# Fitting a nanobody to an Advenella cupin

Burying a charge costs energy unless something replaces the water around it. That is the problem at this site on a cupin domain-containing protein from Advenella, where a strand bearing two arginines lies beside a loop of mostly small or nonpolar residues. The binder, a nanobody, has to accommodate both.

All structures here are modeled, so read every effect on binding as a prediction, not a measurement. Each mutant is built on and compared with the baseline, the best design so far. Numbering is sequential along each chain, with no antibody scheme.

Target sequence: MLRCVRVYTDSRGQVQAQEGTLKYDEAERGDFTTAQMSANKVFFRHTPAGLASAWHPDPNRQLVVTLKGHLAFETEAGQHFEIREGDVLFTEETGGKGHRWRMIGDEPWVRVYITLPQDAVVPFMEN

Starting nanobody: QVQLQESGGGLVQAGGSLRLSCAAAGRTDGIYFMGWFRQAPGKEREFVGTMDLDDGKTYYADSVKGRFIISRDNAKNTVYLQMNSLKPEDTAVYYCAALRPREDGGGATLYWGQGTQVTVSS

The two are predicted to dock like this:
């Protein structure tokens, strides 16, 4: 299972989170593969341990794949979730106060951002 | 923009205590995070302890939990680091850090002080 947390702005303009997964399609030669997604830009970010964000919506519709680190997230709606190595964060906020995060422990946060065009279909399955 | 001034560093014997201060000046409205980081010779800068300035919650690196205590003054422009039960391994330059949201909405700016030396002798 590939864990994915979706962060989005609901119909009231409030940012919410949904726990889920990215759906794999059946394998061709023993592999399981998600549907392909169009992407715009890919970049990596390294944040030293101990830092935290302000409240913000992410600027892009994007996937953020954590390669190392441990984070606590809070949404505007008061939801809390953690992100660890191997987790996918799917943000598609269109407004609102957004979310904030704080780093847990002594490890840095290393992650890749994959920005998505608005018409990209993310194979997200809510739990 | 934001200026951070540390004070209180010095030489202390193992088992002793020391109190560091960090005063923030300039555009201090909107600072949501202040804290302490340290760098020993030949090592990367590491977090020591931080405070969320909205709710006052504090967070510490495992190596200092139970020995170091972060507090702040009533104006929220100054944070302190009370360092107790000091060990030679705590010898480092200690830096104050603060985070303030950028005006353009593109995240936050991280500000650093100049650092203050703490030396713990055995």
């Amino acid at each position: 299972m590939l864990r994915c947390v979706r962060v989005y702005t609901d119909s009231r303009g409030q940012v919410q989170a949904q726990e889920g997964t990215l759906k794999y399609d059946e394998a061709e030669r023993g592999d399981f593969t998600t549907a392909q997604m169009s992407a715009n830009k890919v970049f990596f970010r390294h944040t030293p341990a101990g830092l935290a964000s302000a409240w913000h919506p992410d600027p892009n519709r994007q996937l953020v794949v954590t390669l190392k680190g441990h984070l606590a997230f809070e949404t505007e709606a008061g939801q809390h979730f953690e992100i660890r190595e191997g987790d996918v964060l799917f943000t598609e906020e269109t407004g609102g106060k957004g979310h904030r995060w704080r780093m847990i422990g002594d490890e840095p946060w290393v992650r890749v951002y994959i920005t998505l065009p608005q018409d990209a279909v993310v194979p997200f399955m809510e739990n | 923009q934001v200026q951070l001034q540390e004070s209180g560093g010095g030489l202390v014997q193992a088992g002793g205590s020391l109190r560091l201060s960090c005063a923030a000046a300039g555009r201090t409205d909107g600072i949501y995070f202040m804290g302490w980081f340290r760098q020993a010779p030949g090592k990367e800068r590491e977090f020591v302890g931080t405070m969320d300035l909205d709710d006052g919650k504090t967070y510490y690196a495992d190596s200092v939990k139970g020995r170091f205590i972060i507090s702040r003054d009533n104006a929220k422009n100054t944070v302190y680091l009370q360092m107790n039960s000091l060990k030679p391994e705590d010898t480092a330059v200690y830096y104050c850090a603060a985070l303030r949201p950028r005006e353009d909405g593109g995240g936050a700016t991280l500000y650093w002080g100049q650092g203050t030396q703490v030396t713990v002798s055995s």

## Y32K and D52Y

The binder's Y32, in CDR1, lies along target loop residues A52, S53 and A54 and hydrogen-bonds to the backbone of both alanines. Its D52, in CDR2, forms a salt bridge with target R100. What happens to affinity when Y32K and D52Y are introduced?

Predicted affinity falls sharply, and no reliable pose emerges. Losing a ring and an acid while adding positive charge may suit this arginine-bearing site poorly, but the two effects cannot be separated.

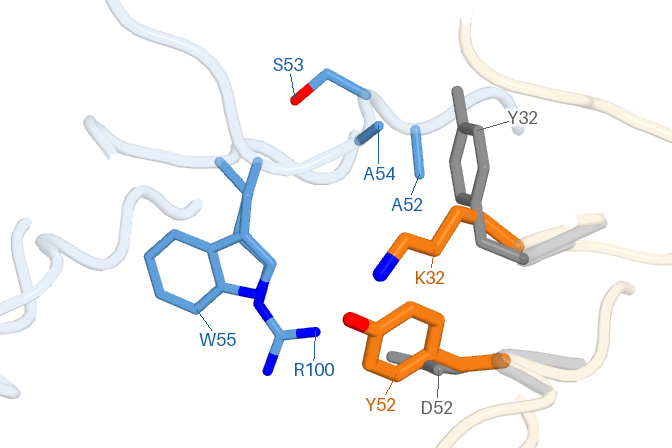
Y32K and D52Y overlaid on the baseline pose near target A52 to W55 and R100, with old side chains gray, new ones orange and target residues blue. Throughout, dashed lines are the polar contacts of just the one model drawn; the text counts only contacts that most of the models share.

## P101A and A108P

In the binder's CDR3, P101 grazes target A54, while A108 has no lasting contact. Are P101A and A108P together neutral for binding?

No, they are predicted to be very detrimental, leaving the binder's placement uncertain. The contacts do not explain this. Proline restricts the backbone, so removing one and adding another may reshape CDR3.

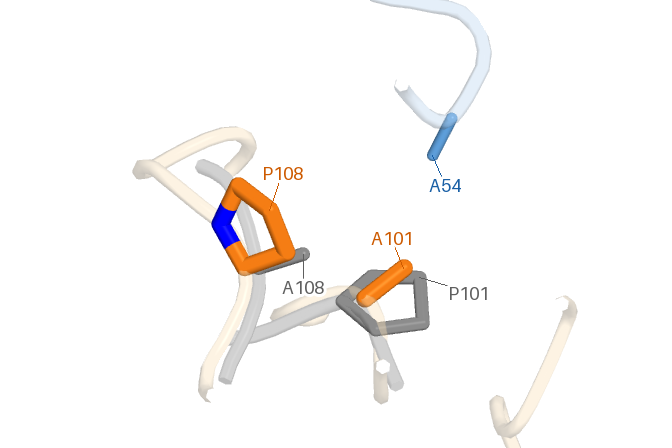
P101A and A108P, with target A54.

## Y59Q

The binder's Y59, in CDR2, rests against target R102. Is Y59Q enhancing, neutral or detrimental?

Detrimental, in the model. Glutamine hydrogen-bonds to the backbone of target M103, and binder D52 and K57 pick up contacts with R102, while binder L110 leaves target L51. These gains apparently cannot replace a flat ring against the arginine.

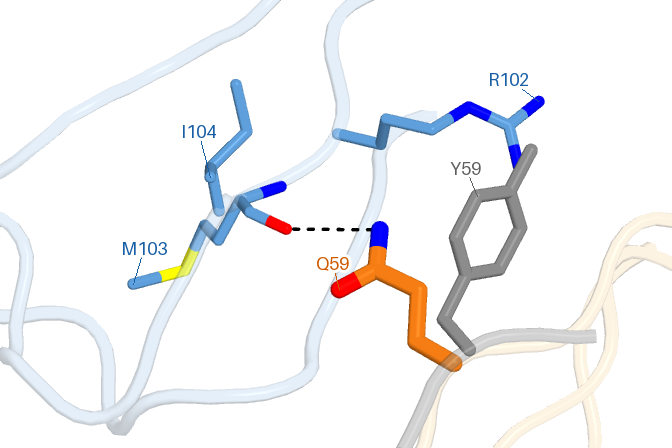
Y59Q beside target R102, M103 and I104.

## F33N

The binder's F33, in CDR1, covers target G50, L51 and A52. Does F33N improve binding over the baseline?

No, predicted binding declines. Asparagine only brushes A52, although the binder's framework residue F37 now reaches G50. A short, polar side chain is probably poor cover for this nonpolar stretch.

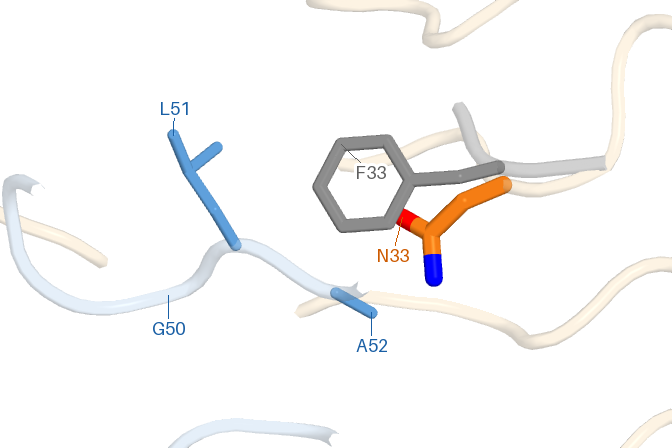
F33N beside target G50, L51 and A52.

## Y32D

This mutation replaces only the binder tyrosine that lines target A52 to A54 and bonds to their backbone. How does Y32D affect the favorability of binding?

Computed favorability drops steeply, and the complex cannot be modeled with confidence. Aspartate likely lacks the reach and broad surface that let tyrosine pack and hydrogen-bond at once.

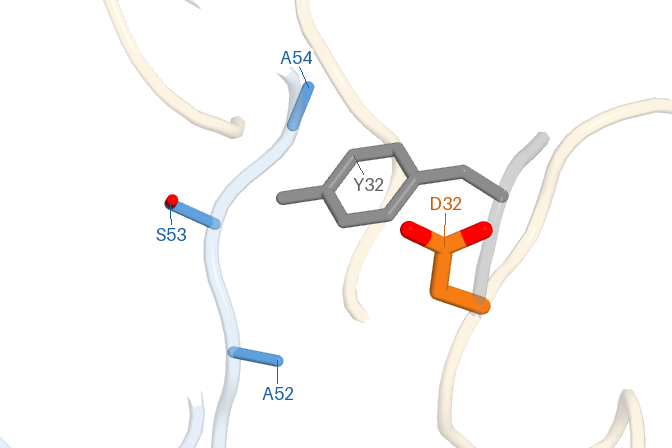
Y32D beside target A52, S53 and A54.

## D52W

The binder's D52 holds a salt bridge to target R100. What happens to affinity with D52W?

Predicted affinity rises, and this mutant becomes the baseline. Tryptophan contacts target A52, R100, W101 and R102 and hydrogen-bonds to the backbone of S53. Binder D54 and D55 take over the pairing with R100, though binder K57 also comes near that like charge.

There are small losses: binder Y32 gives up its bond to target A54, F33 its contact with G50, and F47 its contact with A49. The large ring probably pays for these by spanning loop and strand while its neighbors satisfy the charge.

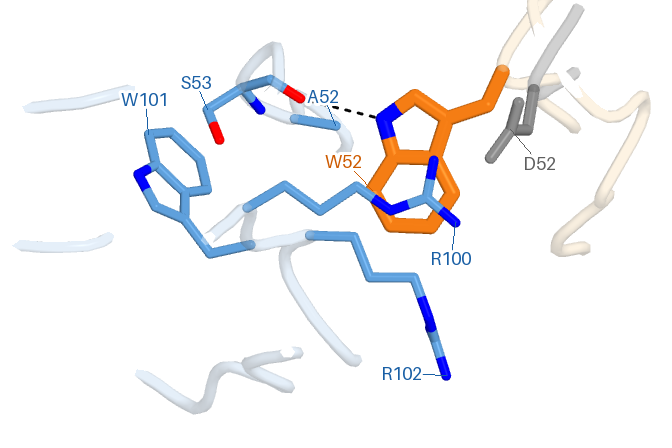
D52W among target A52, S53, R100, W101 and R102.

## Y59P

The binder's Y59 still leans on target R102. Is Y59P a neutral change?

No, the prediction is strongly detrimental, with no dependable pose. Proline removes the aromatic face and may also distort the binder's backbone.

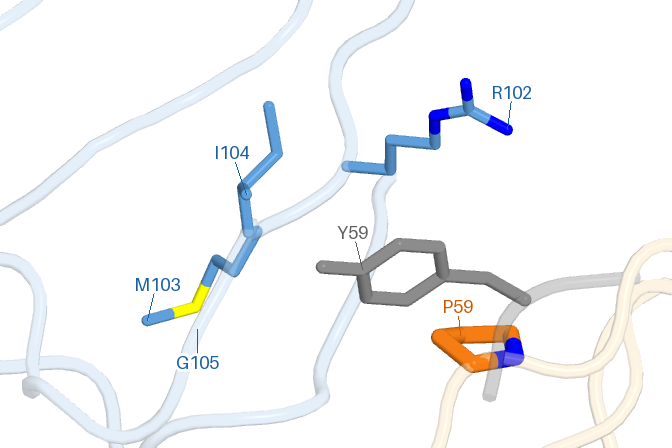
Y59P near target R102 to G105.

## F33L and T50D

The binder's F33 now touches target L51 and A52, and its T50, in CDR2, just skims target G50. Are F33L and T50D together enhancing, neutral or detrimental?

Enhancing, by prediction, and both join the baseline. Binder D50 forms a salt bridge with target R102, and binder D54 gains a hydrogen bond to target W55. L33 keeps only the A52 contact, and binder F37 loses target L51. The new charge pair is a plausible cause, but this mutant cannot divide the credit.

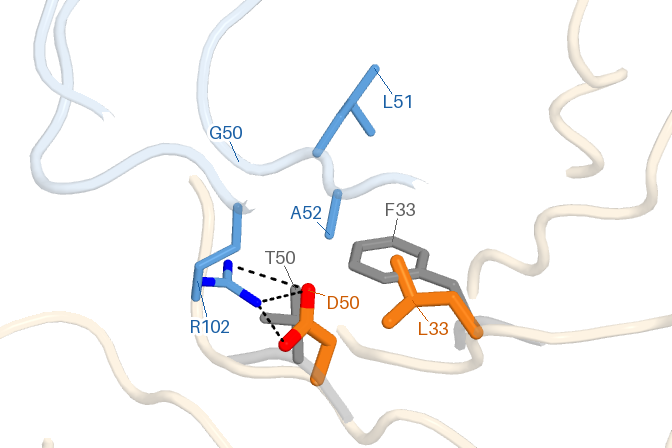
F33L and T50D beside target G50, L51, A52 and R102.

## D50L and D54R

The binder's D50 pairs with target R102, while its D54, also in CDR2, pairs with R100 and bonds to W55. Do D50L and D54R improve binding over the baseline?

No, predicted binding declines severely, and no convincing pose is found. Both arginines lose an acidic partner and a positive charge is added, so charge mismatch is a likely cause.

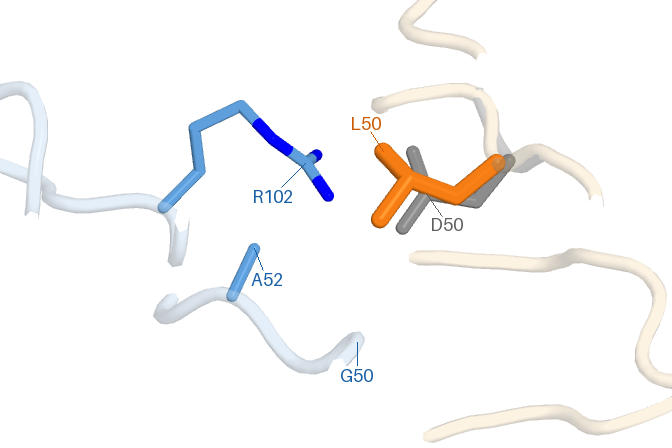
D50L overlaid on the baseline pose near target G50, A52 and R102.

## Y59L

In this baseline, binder Y59 lies against both R102 and I104 of the target. How does Y59L affect the favorability of binding?

It goes down greatly in the model. Leucine still meets R102 but misses I104. Taken with glutamine and proline, this suggests that the position needs tyrosine's length and flat ring, and that hydrophobicity alone is insufficient.

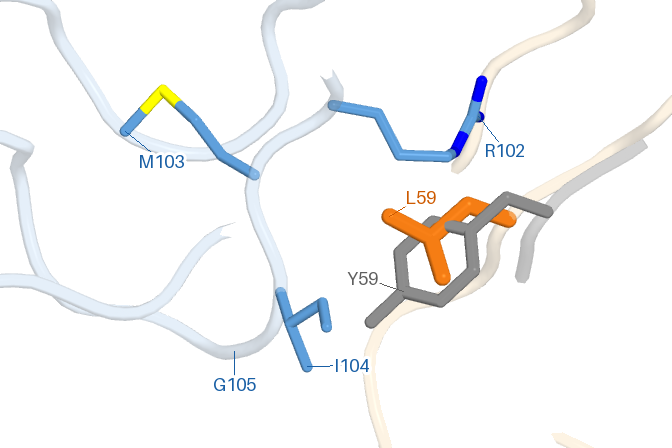
Y59L near target R102 to G105.

## D50E

The binder's D50 makes its salt bridge to target R102 with a short side chain. What happens to affinity when D50E lengthens it?

Predicted affinity falls steeply, and the pose becomes unreliable. The charge is unchanged, so geometry is the likely issue: an extra methylene may crowd the site or misplace the carboxylate.

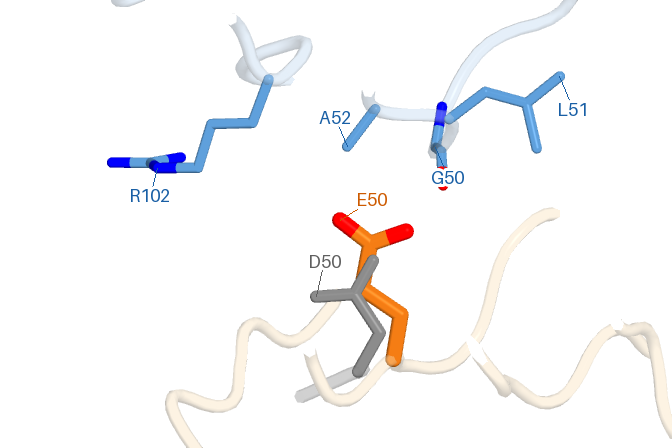
D50E near target G50, L51, A52 and R102.

## A108F

The binder's A108, in CDR3, makes no consistent contact with the target. Is A108F neutral for binding?

No, it is predicted to be beneficial, and it enters the baseline. Phenylalanine settles against target L51, binder F37 regains that leucine, and binder Y32 packs against target A52. The ring probably helps enclose a nonpolar side chain that alanine could not reach.

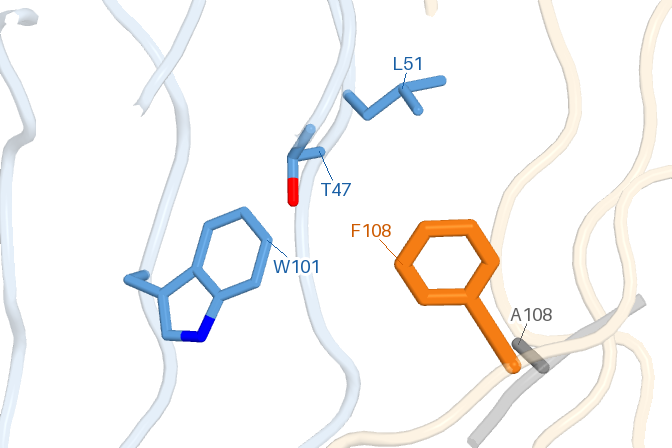
A108F near target T47, L51 and W101.

## D50S

The binder's D50 remains paired with target R102. Is the small, uncharged replacement D50S enhancing, neutral or detrimental?

Detrimental, as modeled. Serine only grazes target G50, the salt bridge is gone, and binder Y59 slips off target I104. Together with the glutamate result, this suggests that both charge and length matter here.

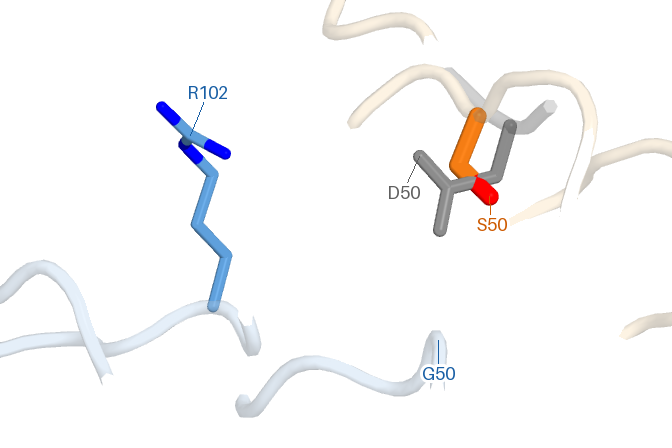
D50S between target G50 and R102.

## Y32M and D54V

The binder's Y32 lines target A52 to A54 and bonds to the A52 backbone, while its D54 engages target W55 and R100. Do Y32M and D54V improve binding over the baseline?

No, predicted binding is far weaker, with no trustworthy pose. Neither nonpolar replacement is likely to sustain those polar contacts, though either could account for most of the loss.

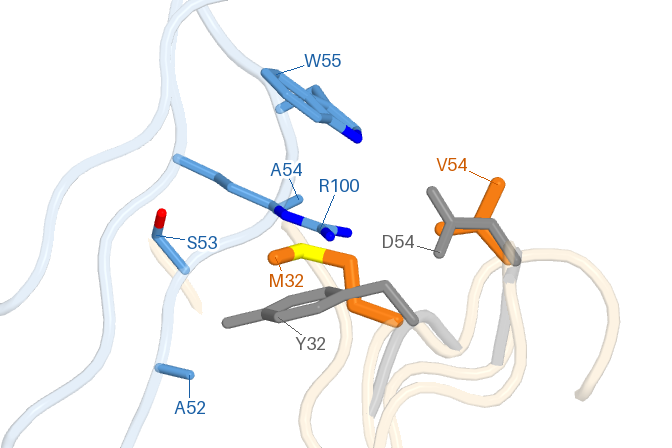
Y32M and D54V overlaid on the baseline pose near target A52 to W55 and R100.

## D50T and W52D

The binder's D50 pairs with target R102, and its W52 spans target A52, S53, R100 and R102. How is the favorability of binding affected when D50T and W52D restore the starting residues?

Computed favorability goes far down, and the pose shifts. Binder D52 now pairs with R102, while T50 makes only glancing contacts. Binder F47 gains target A49 and F108 gains W101, but F37 loses G50, and binder D54 loses both W55 and R100. A relocated salt bridge apparently cannot replace the acid and ring working together.

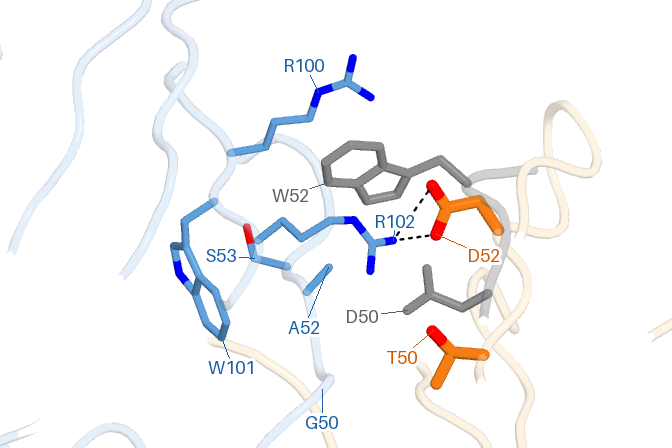
W52D and D50T among target G50, A52, S53 and R100 to R102.

## L33Y and D50T

The binder's L33 touches target A52, and its D50 holds target R102. What happens to affinity with L33Y and D50T?

Predicted affinity falls. Tyrosine contacts target L51 and A52 and bonds to the G50 backbone, and binder F108 reaches target W101. However, threonine makes no salt bridge, and binder Y59 loses target I104. The resemblance to D50S points to the missing acid, so tyrosine itself may not be at fault.

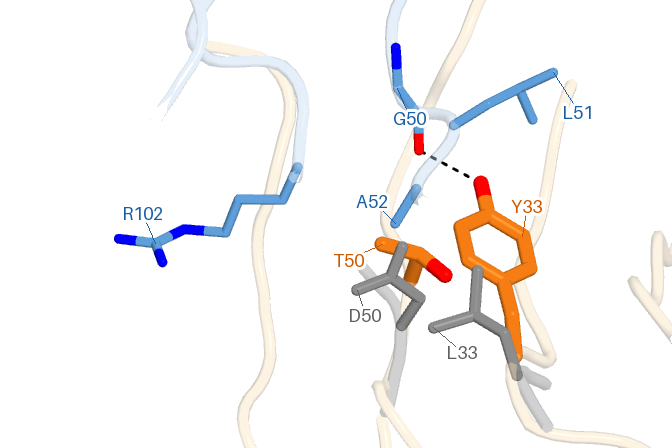
L33Y and D50T beside target G50, L51, A52 and R102.

## G106A

The binder's G106, in CDR3, has no persistent contact with the target. Is G106A neutral for binding?

Yes, it is predicted to be about neutral, and the baseline keeps its glycine. Alanine makes no lasting contact either, so the added methyl probably has little to act on.

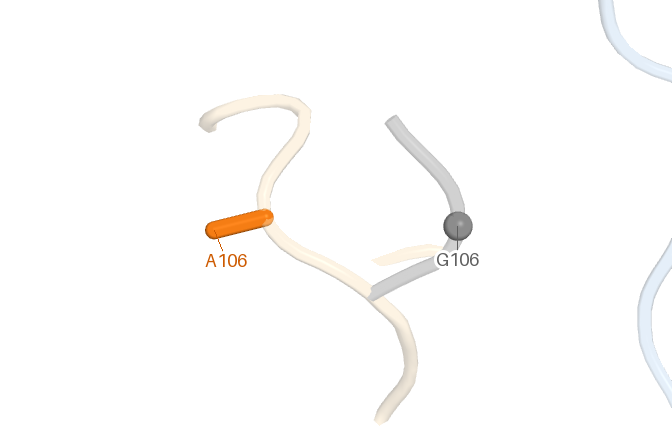
G106A, with the baseline binder overlaid on the new pose and no target residue close enough to draw.

## What this target wants

The best design carries F33L, T50D, D52W and A108F. It is predicted to bind far better than the starting nanobody, with a confidently modeled interface.

Final nanobody: QVQLQESGGGLVQAGGSLRLSCAAAGRTDGIYLMGWFRQAPGKEREFVGDMWLDDGKTYYADSVKGRFIISRDNAKNTVYLQMNSLKPEDTAVYYCAALRPREDGGGFTLYWGQGTQVTVSS

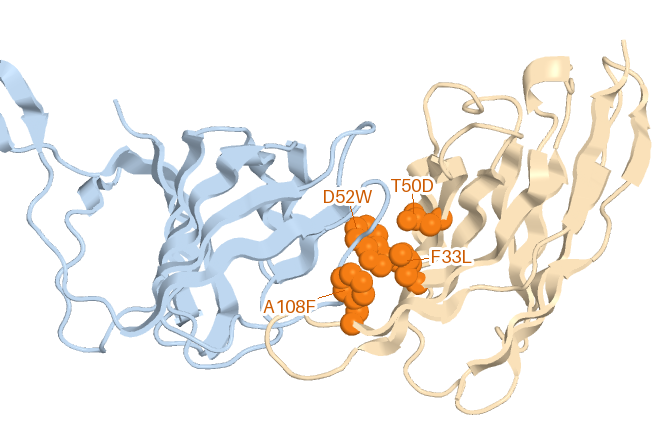
The final complex, with the target pale blue, the binder pale orange and the mutated side chains as orange spheres.

At the target's arginines, the predictions favor acids and aromatic rings together. Binder D50 pairs with R102, binder D54 and D55 pair with R100, and W52 lies against both. Binder Y59 covers R102 and I104 and bonds to the G105 backbone. The evidence is clearest for aspartate at 50, tryptophan at 52 and tyrosine at 59, since D54 changes only alongside other mutations and D55 is untested.

Along the target's loop, the predictions favor tyrosine at binder position 32 for packing and backbone bonding, a hydrophobic residue at 33, and phenylalanine at 108 against L51, supported by framework F37 and F47.

They argue against lengthening or neutralizing binder D50, replacing the rings at 32 and 59, putting a small polar residue at 33, and possibly rearranging prolines in CDR3.